Biochemist: A tyrosine on a strand stands out at this site, which also offers isoleucines and arginines. The target is a gamma-butyrobetaine hydroxylase-like N-terminal domain-containing protein: MQPTNVELVEGATVLALTWHDCGVRRLEAERLRRASRAATEIRRQADGVELYLPPDLHVTSIEAIGNYALRLSFSDGHDRGIYPWCYLRELAGQTPN

The starting design, our first reference, is a 63-residue minibinder: SDQEAALAAPEYAPKVLEEAVKNPGFTKEQAIKKMDDFVKEHPGGKDEYENHLKPDIKDFWDN

Backbone model:
């Protein structure tokens, strides 16, 4: 389910997505970074290496992947994360810890 | 649909990488072969696989 709008707000620390059926949903850059399914993140978790993120972590670029996903780049240099619209919707529906 | 076909490879890739996590003998070449074979059966996402997903998968070994 594709959003009708995608934008960076709050100095690019928040990704704001609008769906016609549920309005605007906000995802913090730190949460998006921790939710990356990139291969290096999978390996980092498997190796037990801690992920340290600065408090000012932000999204540095958004790239559309076909018509089904975004590729997000972050200020810590992580640029491999691919987020299908359904994954972004799932993240937006979860209560943060 | 076209979105479902394009999403097949991105949704399969984590499963292939889980095999790499569980099996130290699982190679980059085996992972790429599994993905290449899978994409032949789900060709709707071939360009995105080649340009984005395949390089990402290799980073598991090449980082």
């Amino acid at each position: 389910m594709q959003p009708t709008n995608v934008e960076l707000v709050e100095g690019a620390t928040v990704l704001a997505l609008t769906w016609h059926d549920c309005g605007v949903r906000r995802l913090e850059a730190e949460r998006l970074r921790r939710a990356s399914r990139a291969a290096t993140e999978i390996r980092r978790q498997a190796d037990g290496v801690e992920l340290y993120l600065p408090p000012d972590l932000h999204v540095t670029s958004i790239e559309a992947i076909g018509n089904y996903a975004l590729r997000l780049s972050f200020s810590d240099g992580h640029d491999r994360g691919i987020y299908p619209w359904c994954y972004l919707r799932e993240l937006a529906g979860q209560t943060p810890n | 649909s076209d979105q479902e076909a394009a999403l097949a490879a991105p949704e399969y890739a984590p499963k292939v990488l889980e095999e790499a996590v569980k099996n130290p003998g699982f190679t980059k070449e085996q992972a790429i072969k599994k993905m290449d074979d899978f994409v032949k059966e789900h060709p709707g996402g071939k360009d995105e696989y080649e340009n984005h997903l395949k390089p990402d998968i290799k980073d598991f070994w090449d980082n």

Structural biologist: Every structure and outcome here is computed, with binding judged from modelled complexes rather than measured.

Biochemist: Is the binder mutation F60E an upgrade over the reference?

Structural biologist: No, it's a large predicted downgrade. F60, in helix 3, rests against the target's R43 and hydrogen-bonds to it through the backbone. Glutamate could in principle pair with arginine, but this candidate has no reliable placement, suggesting that charge cannot replace the ring.

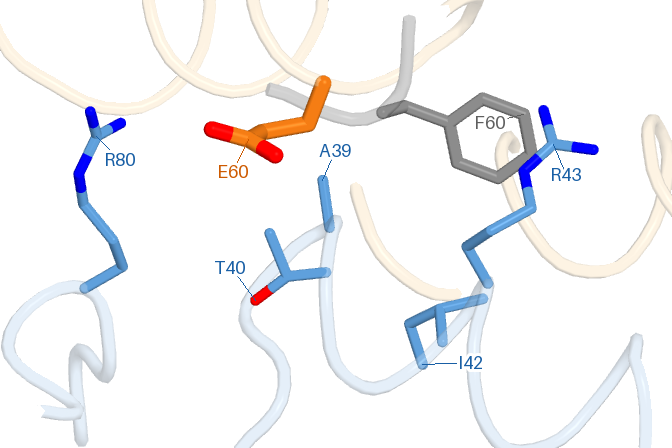
F60E, with the old side chain gray, the new one orange, and target residues including R43 and R80 blue. Only one of the repeated predictions is pictured each time, with dashes for its possible hydrogen bonds; a bond that most other predictions lack is treated as absent in the text.

Biochemist: Quick check on D56V: gain, loss, or wash?

Structural biologist: A heavy predicted loss. D56, in helix 3, touches the target's A38 and R80 and hydrogen-bonds to its A39 backbone. Valine's side chain cannot make that bond, which may be why no convincing complex emerges.

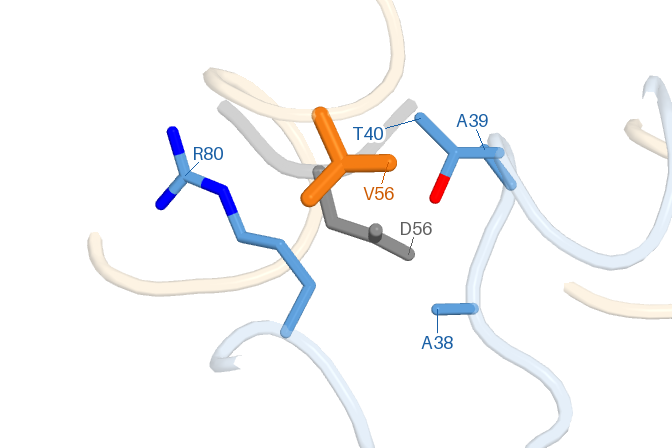
D56V laid onto the reference pose, near target A38, A39 and R80.

Biochemist: Is E48F worth pursuing for binding?

Structural biologist: No, it's expected to bind worse. E48, in helix 3, lies against target I65, G66 and Y68. Phenylalanine trades G66 for target I82, so the extra hydrophobic bulk finds a partner without any apparent benefit.

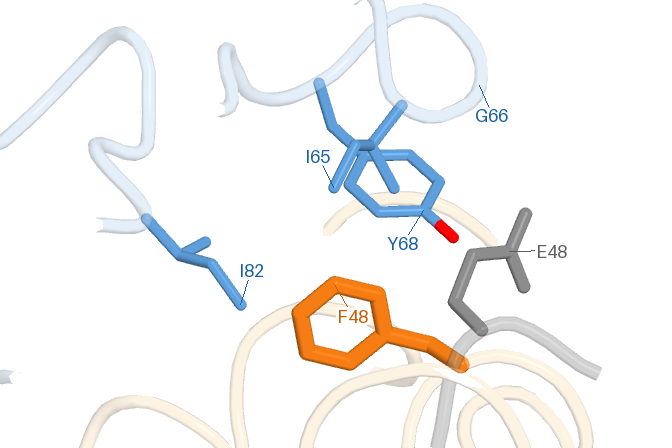
E48F beside target I65, G66, Y68 and I82.

Biochemist: Would F60I bind more weakly than the reference, or more strongly?

Structural biologist: Far more weakly, by prediction, with no dependable binding position. Isoleucine stays hydrophobic, but its branched shape probably cannot mimic a flat ring against target R43.

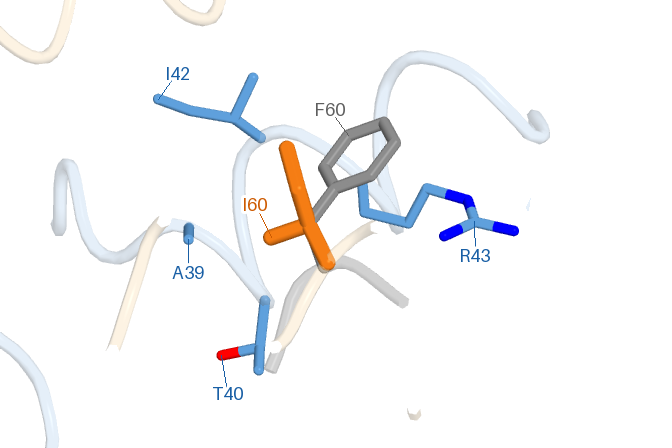
F60I near target A39, I42 and R43.

Biochemist: Is D56H an upgrade?

Structural biologist: No, a steep computed downgrade, and the docking is uncertain. Histidine is larger and mostly neutral, perhaps a poor fit where aspartate meets the target's A39 backbone and positive R80.

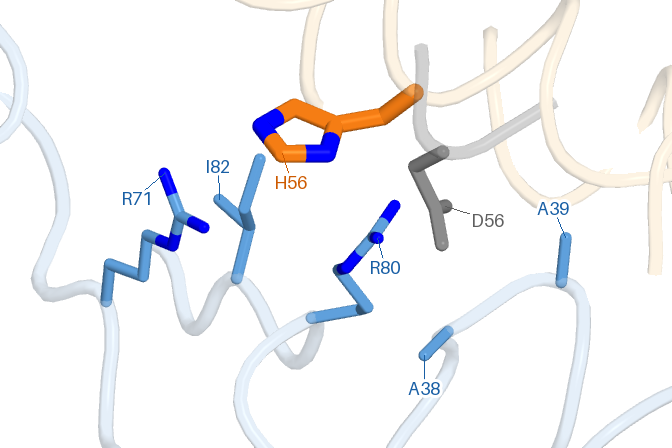
D56H near target A38, A39 and R80.

Biochemist: L17P: gain, loss, or wash?

Structural biologist: A large predicted loss. L17, in helix 1, covers target A39 and I42, whereas the proline candidate has no trustworthy placement. Proline likely both reduces that packing and distorts the helix.

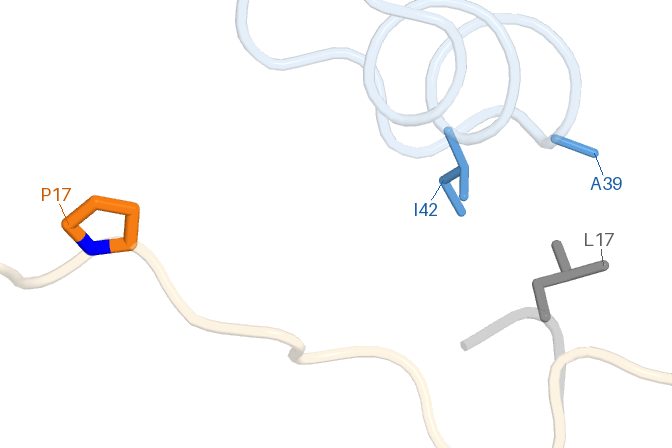
L17P superimposed on the reference pose, beside target A39 and I42.

Biochemist: Is D56Q worth pursuing?

Structural biologist: No, modelled binding is worse, and the complex is poorly defined. Glutamine can hydrogen-bond, but it is longer than aspartate and uncharged, so polarity alone seems insufficient.

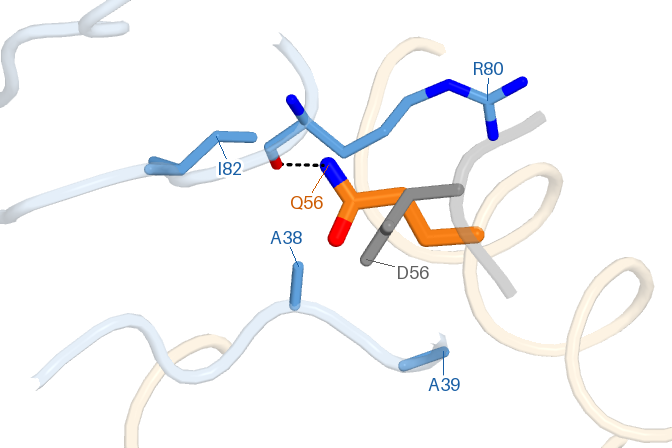
D56Q alongside target A38, A39, R80 and I82.

Biochemist: Would L17E make binding weaker or stronger?

Structural biologist: Much weaker in the prediction, with no settled pose. Glutamate suits helices, so the likely problem is putting a charge where leucine meets the target's nonpolar A39 and I42.

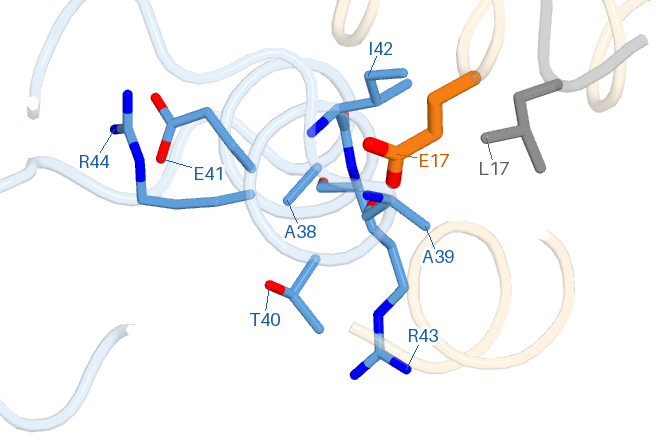
L17E overlaid on the reference pose, near target A39, I42 and R43.

Biochemist: Is D56E an upgrade?

Structural biologist: No, it's a predicted sideways move. Glutamate gives up the target's A38 contact and A39 backbone bond but forms a salt bridge with its R80, which may compensate. Helix 1 also shifts its contacts from binder A6 and L7 to A8, P10 and E11. The starting design remains the reference.

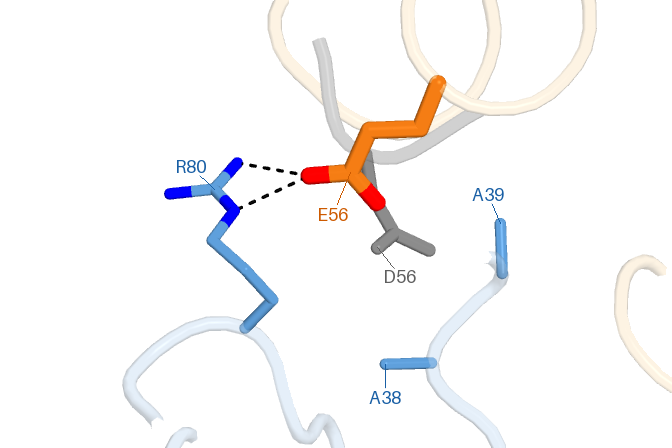
D56E beside target A38, A39 and R80.

Biochemist: Quick check on A8L: gain, loss, or wash?

Structural biologist: A predicted gain, making this the new reference. A8, in helix 1, has no consistent target contact, while leucine reaches target Y68, whose ring plausibly suits a larger nonpolar partner. Binder A6 and L7 lose contacts, but P10 picks up target I82 and P84, and binder E11 also meets P84, so the benefit may involve the helix settling differently.

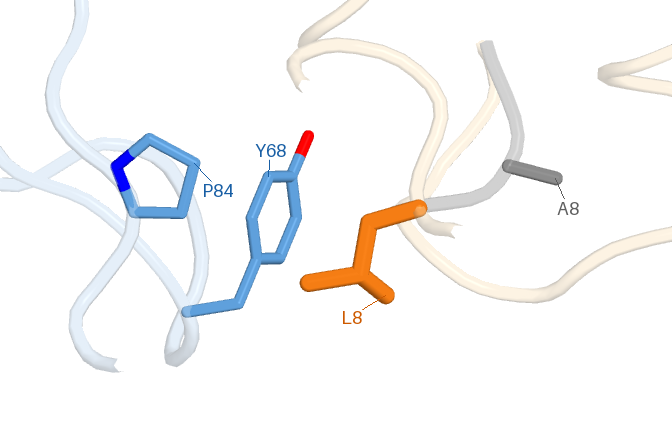
A8L next to target Y68 and P84.

Biochemist: With A8L carried forward, is F60L worth pursuing?

Structural biologist: No, it's expected to bind far worse and cannot be placed with confidence. Like isoleucine, leucine offers hydrophobicity without an aromatic face, which target R43 seems to prefer.

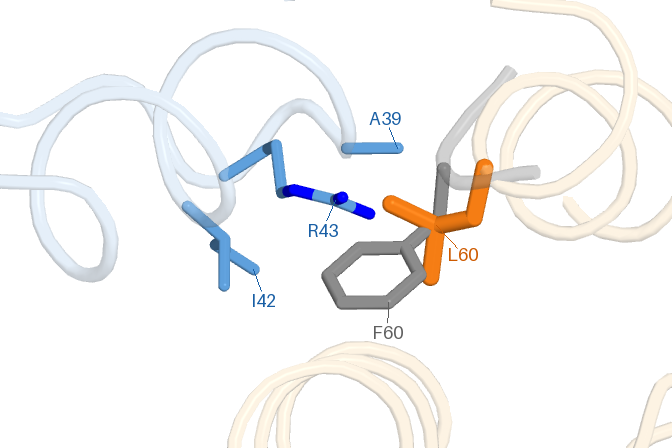
F60L near target A39, I42 and R43.

Biochemist: Would I32L bind more weakly or more strongly?

Structural biologist: More weakly, as modelled. Neither side chain at this helix 2 position steadily touches the target. Contacts change elsewhere, with binder E48 exchanging target G66 for Y68 and binder D56 adding packing against target A39, but they don't clearly explain the loss.

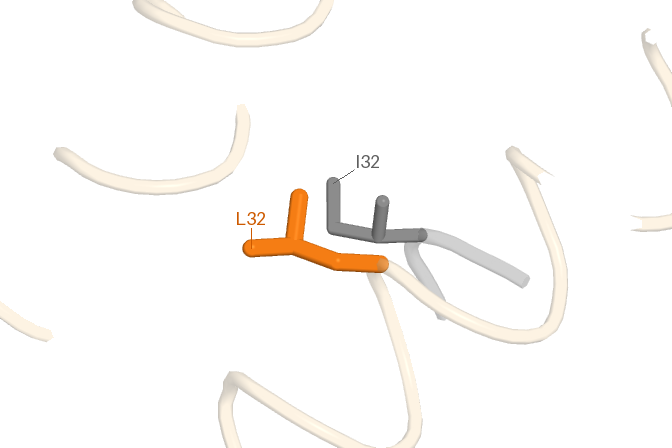
I32L, with no target residue close enough to draw.

Biochemist: Is P14A an upgrade?

Structural biologist: No, a major predicted downgrade. P14, in helix 1, leans on target R37, and with alanine the binding position becomes uncertain. Alanine usually favors helices, but this proline may supply useful packing or local geometry.

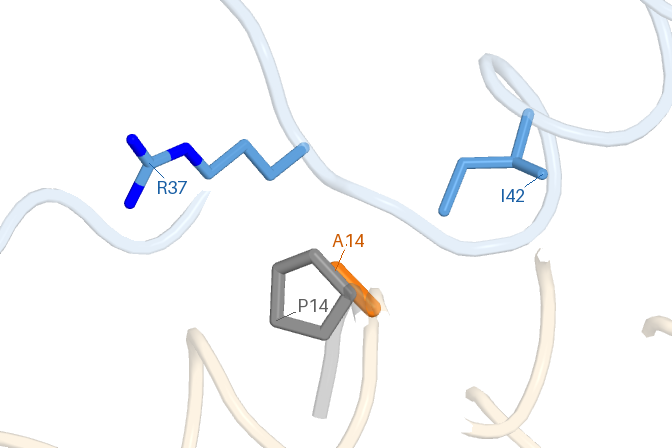
P14A beside target R37 and I42.

Biochemist: And P10W: gain, loss, or wash?

Structural biologist: A large predicted gain, and this candidate becomes the reference. P10, in helix 1, touches target Y68, I82 and P84. Tryptophan leaves Y68, keeps the other two, reaches target R37 and Y87, and hydrogen-bonds to the I82 backbone. The indole probably helps by combining a broad surface with an NH donor.

Elsewhere, binder Q3 gains target N67 and Y68, and binder A6 returns to Y68. The binder's E11 and P14 lose their contacts.

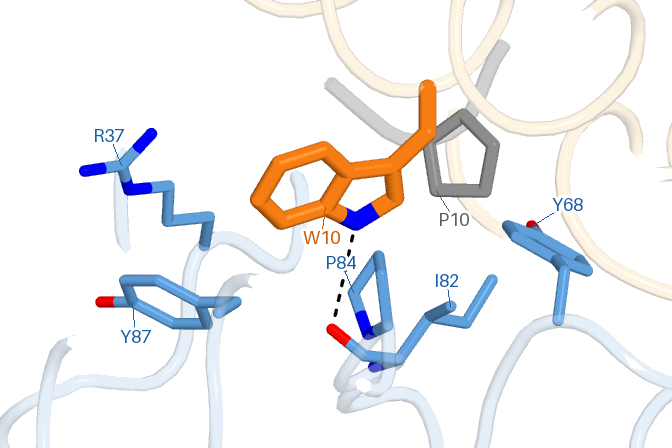
P10W among target R37, Y68, I82, P84 and Y87.

Biochemist: On top of A8L and P10W, is L53F worth pursuing?

Structural biologist: No, computed binding is worse. Both side chains touch target I82 from helix 3, so the ring adds no partner. Its bulk may nudge the interface: among other shifts, binder H52 gains I82 while binder E48 loses target I65.

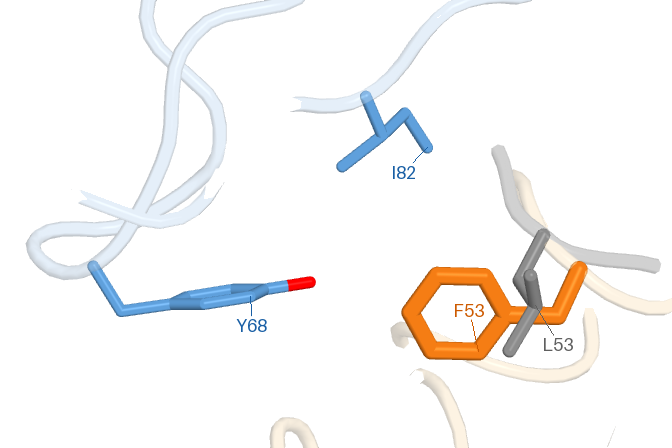
L53F near target Y68 and I82.

Biochemist: Would D56H weaken or strengthen this reference?

Structural biologist: It's predicted to weaken binding greatly. Histidine sits against target A38 and A39, but the A39 backbone bond and target R80 contact are gone. Binder W10 also moves its hydrogen bond from the target's I82 backbone to Y68 and leaves target R37, suggesting the disturbance spreads.

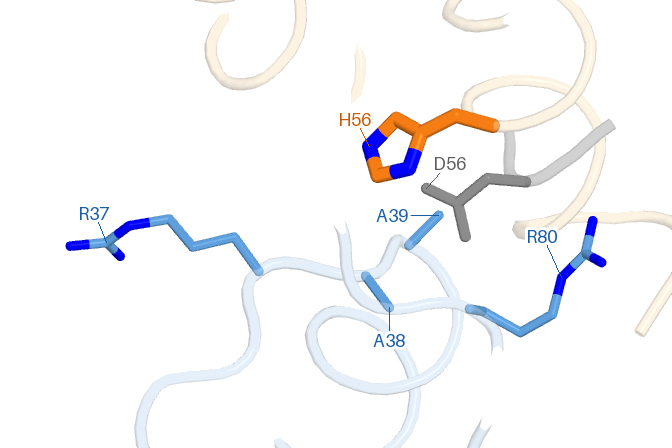
D56H near target R37, A38, A39 and R80.

Biochemist: Is D56E an upgrade in this background?

Structural biologist: No, a large predicted downgrade. Glutamate retains the target's A38, R80 and A39 backbone bond, without the salt bridge it forms in the starting background. Binder L53 loses target I82, and binder D59 gains target T40. Those changes hardly explain so big a drop, though this interface may have less tolerance for the extra length.

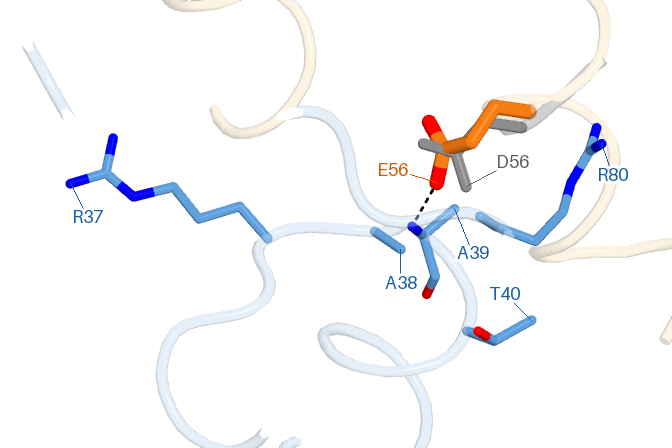
D56E near target A38, A39, T40 and R80.

Biochemist: Which design comes out best overall?

Structural biologist: The one carrying A8L and P10W, with a confidently modelled interface and far better predicted binding than the start: SDQEAALLAWEYAPKVLEEAVKNPGFTKEQAIKKMDDFVKEHPGGKDEYENHLKPDIKDFWDN

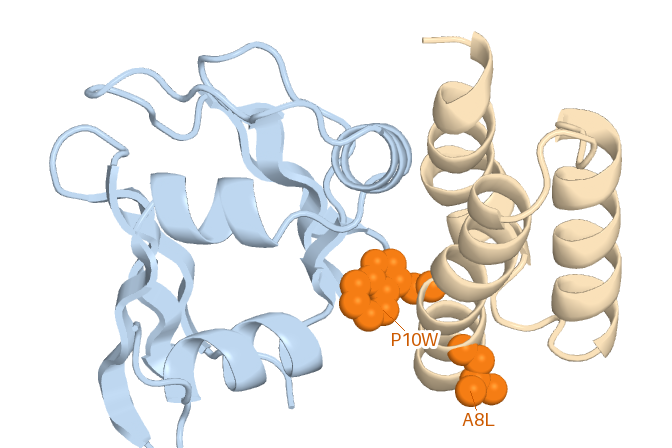
The final complex, with the target pale blue, the binder pale orange, and the A8L and P10W side chains as orange spheres.

Biochemist: So what does this target want from a binder?

Structural biologist: On helix 1, the predictions favor tryptophan at 10, spanning target R37, I82, P84 and Y87 and bonding to the I82 backbone, and a nonpolar leucine at 17 against target A39 and I42. Leucine at 8 helps when introduced, although its contact with target Y68 isn't among those of the final model.

On helix 3, they favor a short, acidic aspartate at 56 by the target's A39 backbone and R80, and an aromatic phenylalanine at 60 against its R43. Binder D59 adds a salt bridge to R80, though no mutation tests it.

They argue against phenylalanine at binder positions 48 and 53, proline or glutamate at 17, and alanine at 14. Conservative swaps deserve caution too: I32L lowers predicted binding from outside the interface, and D56E is neutral in one background but very costly in another.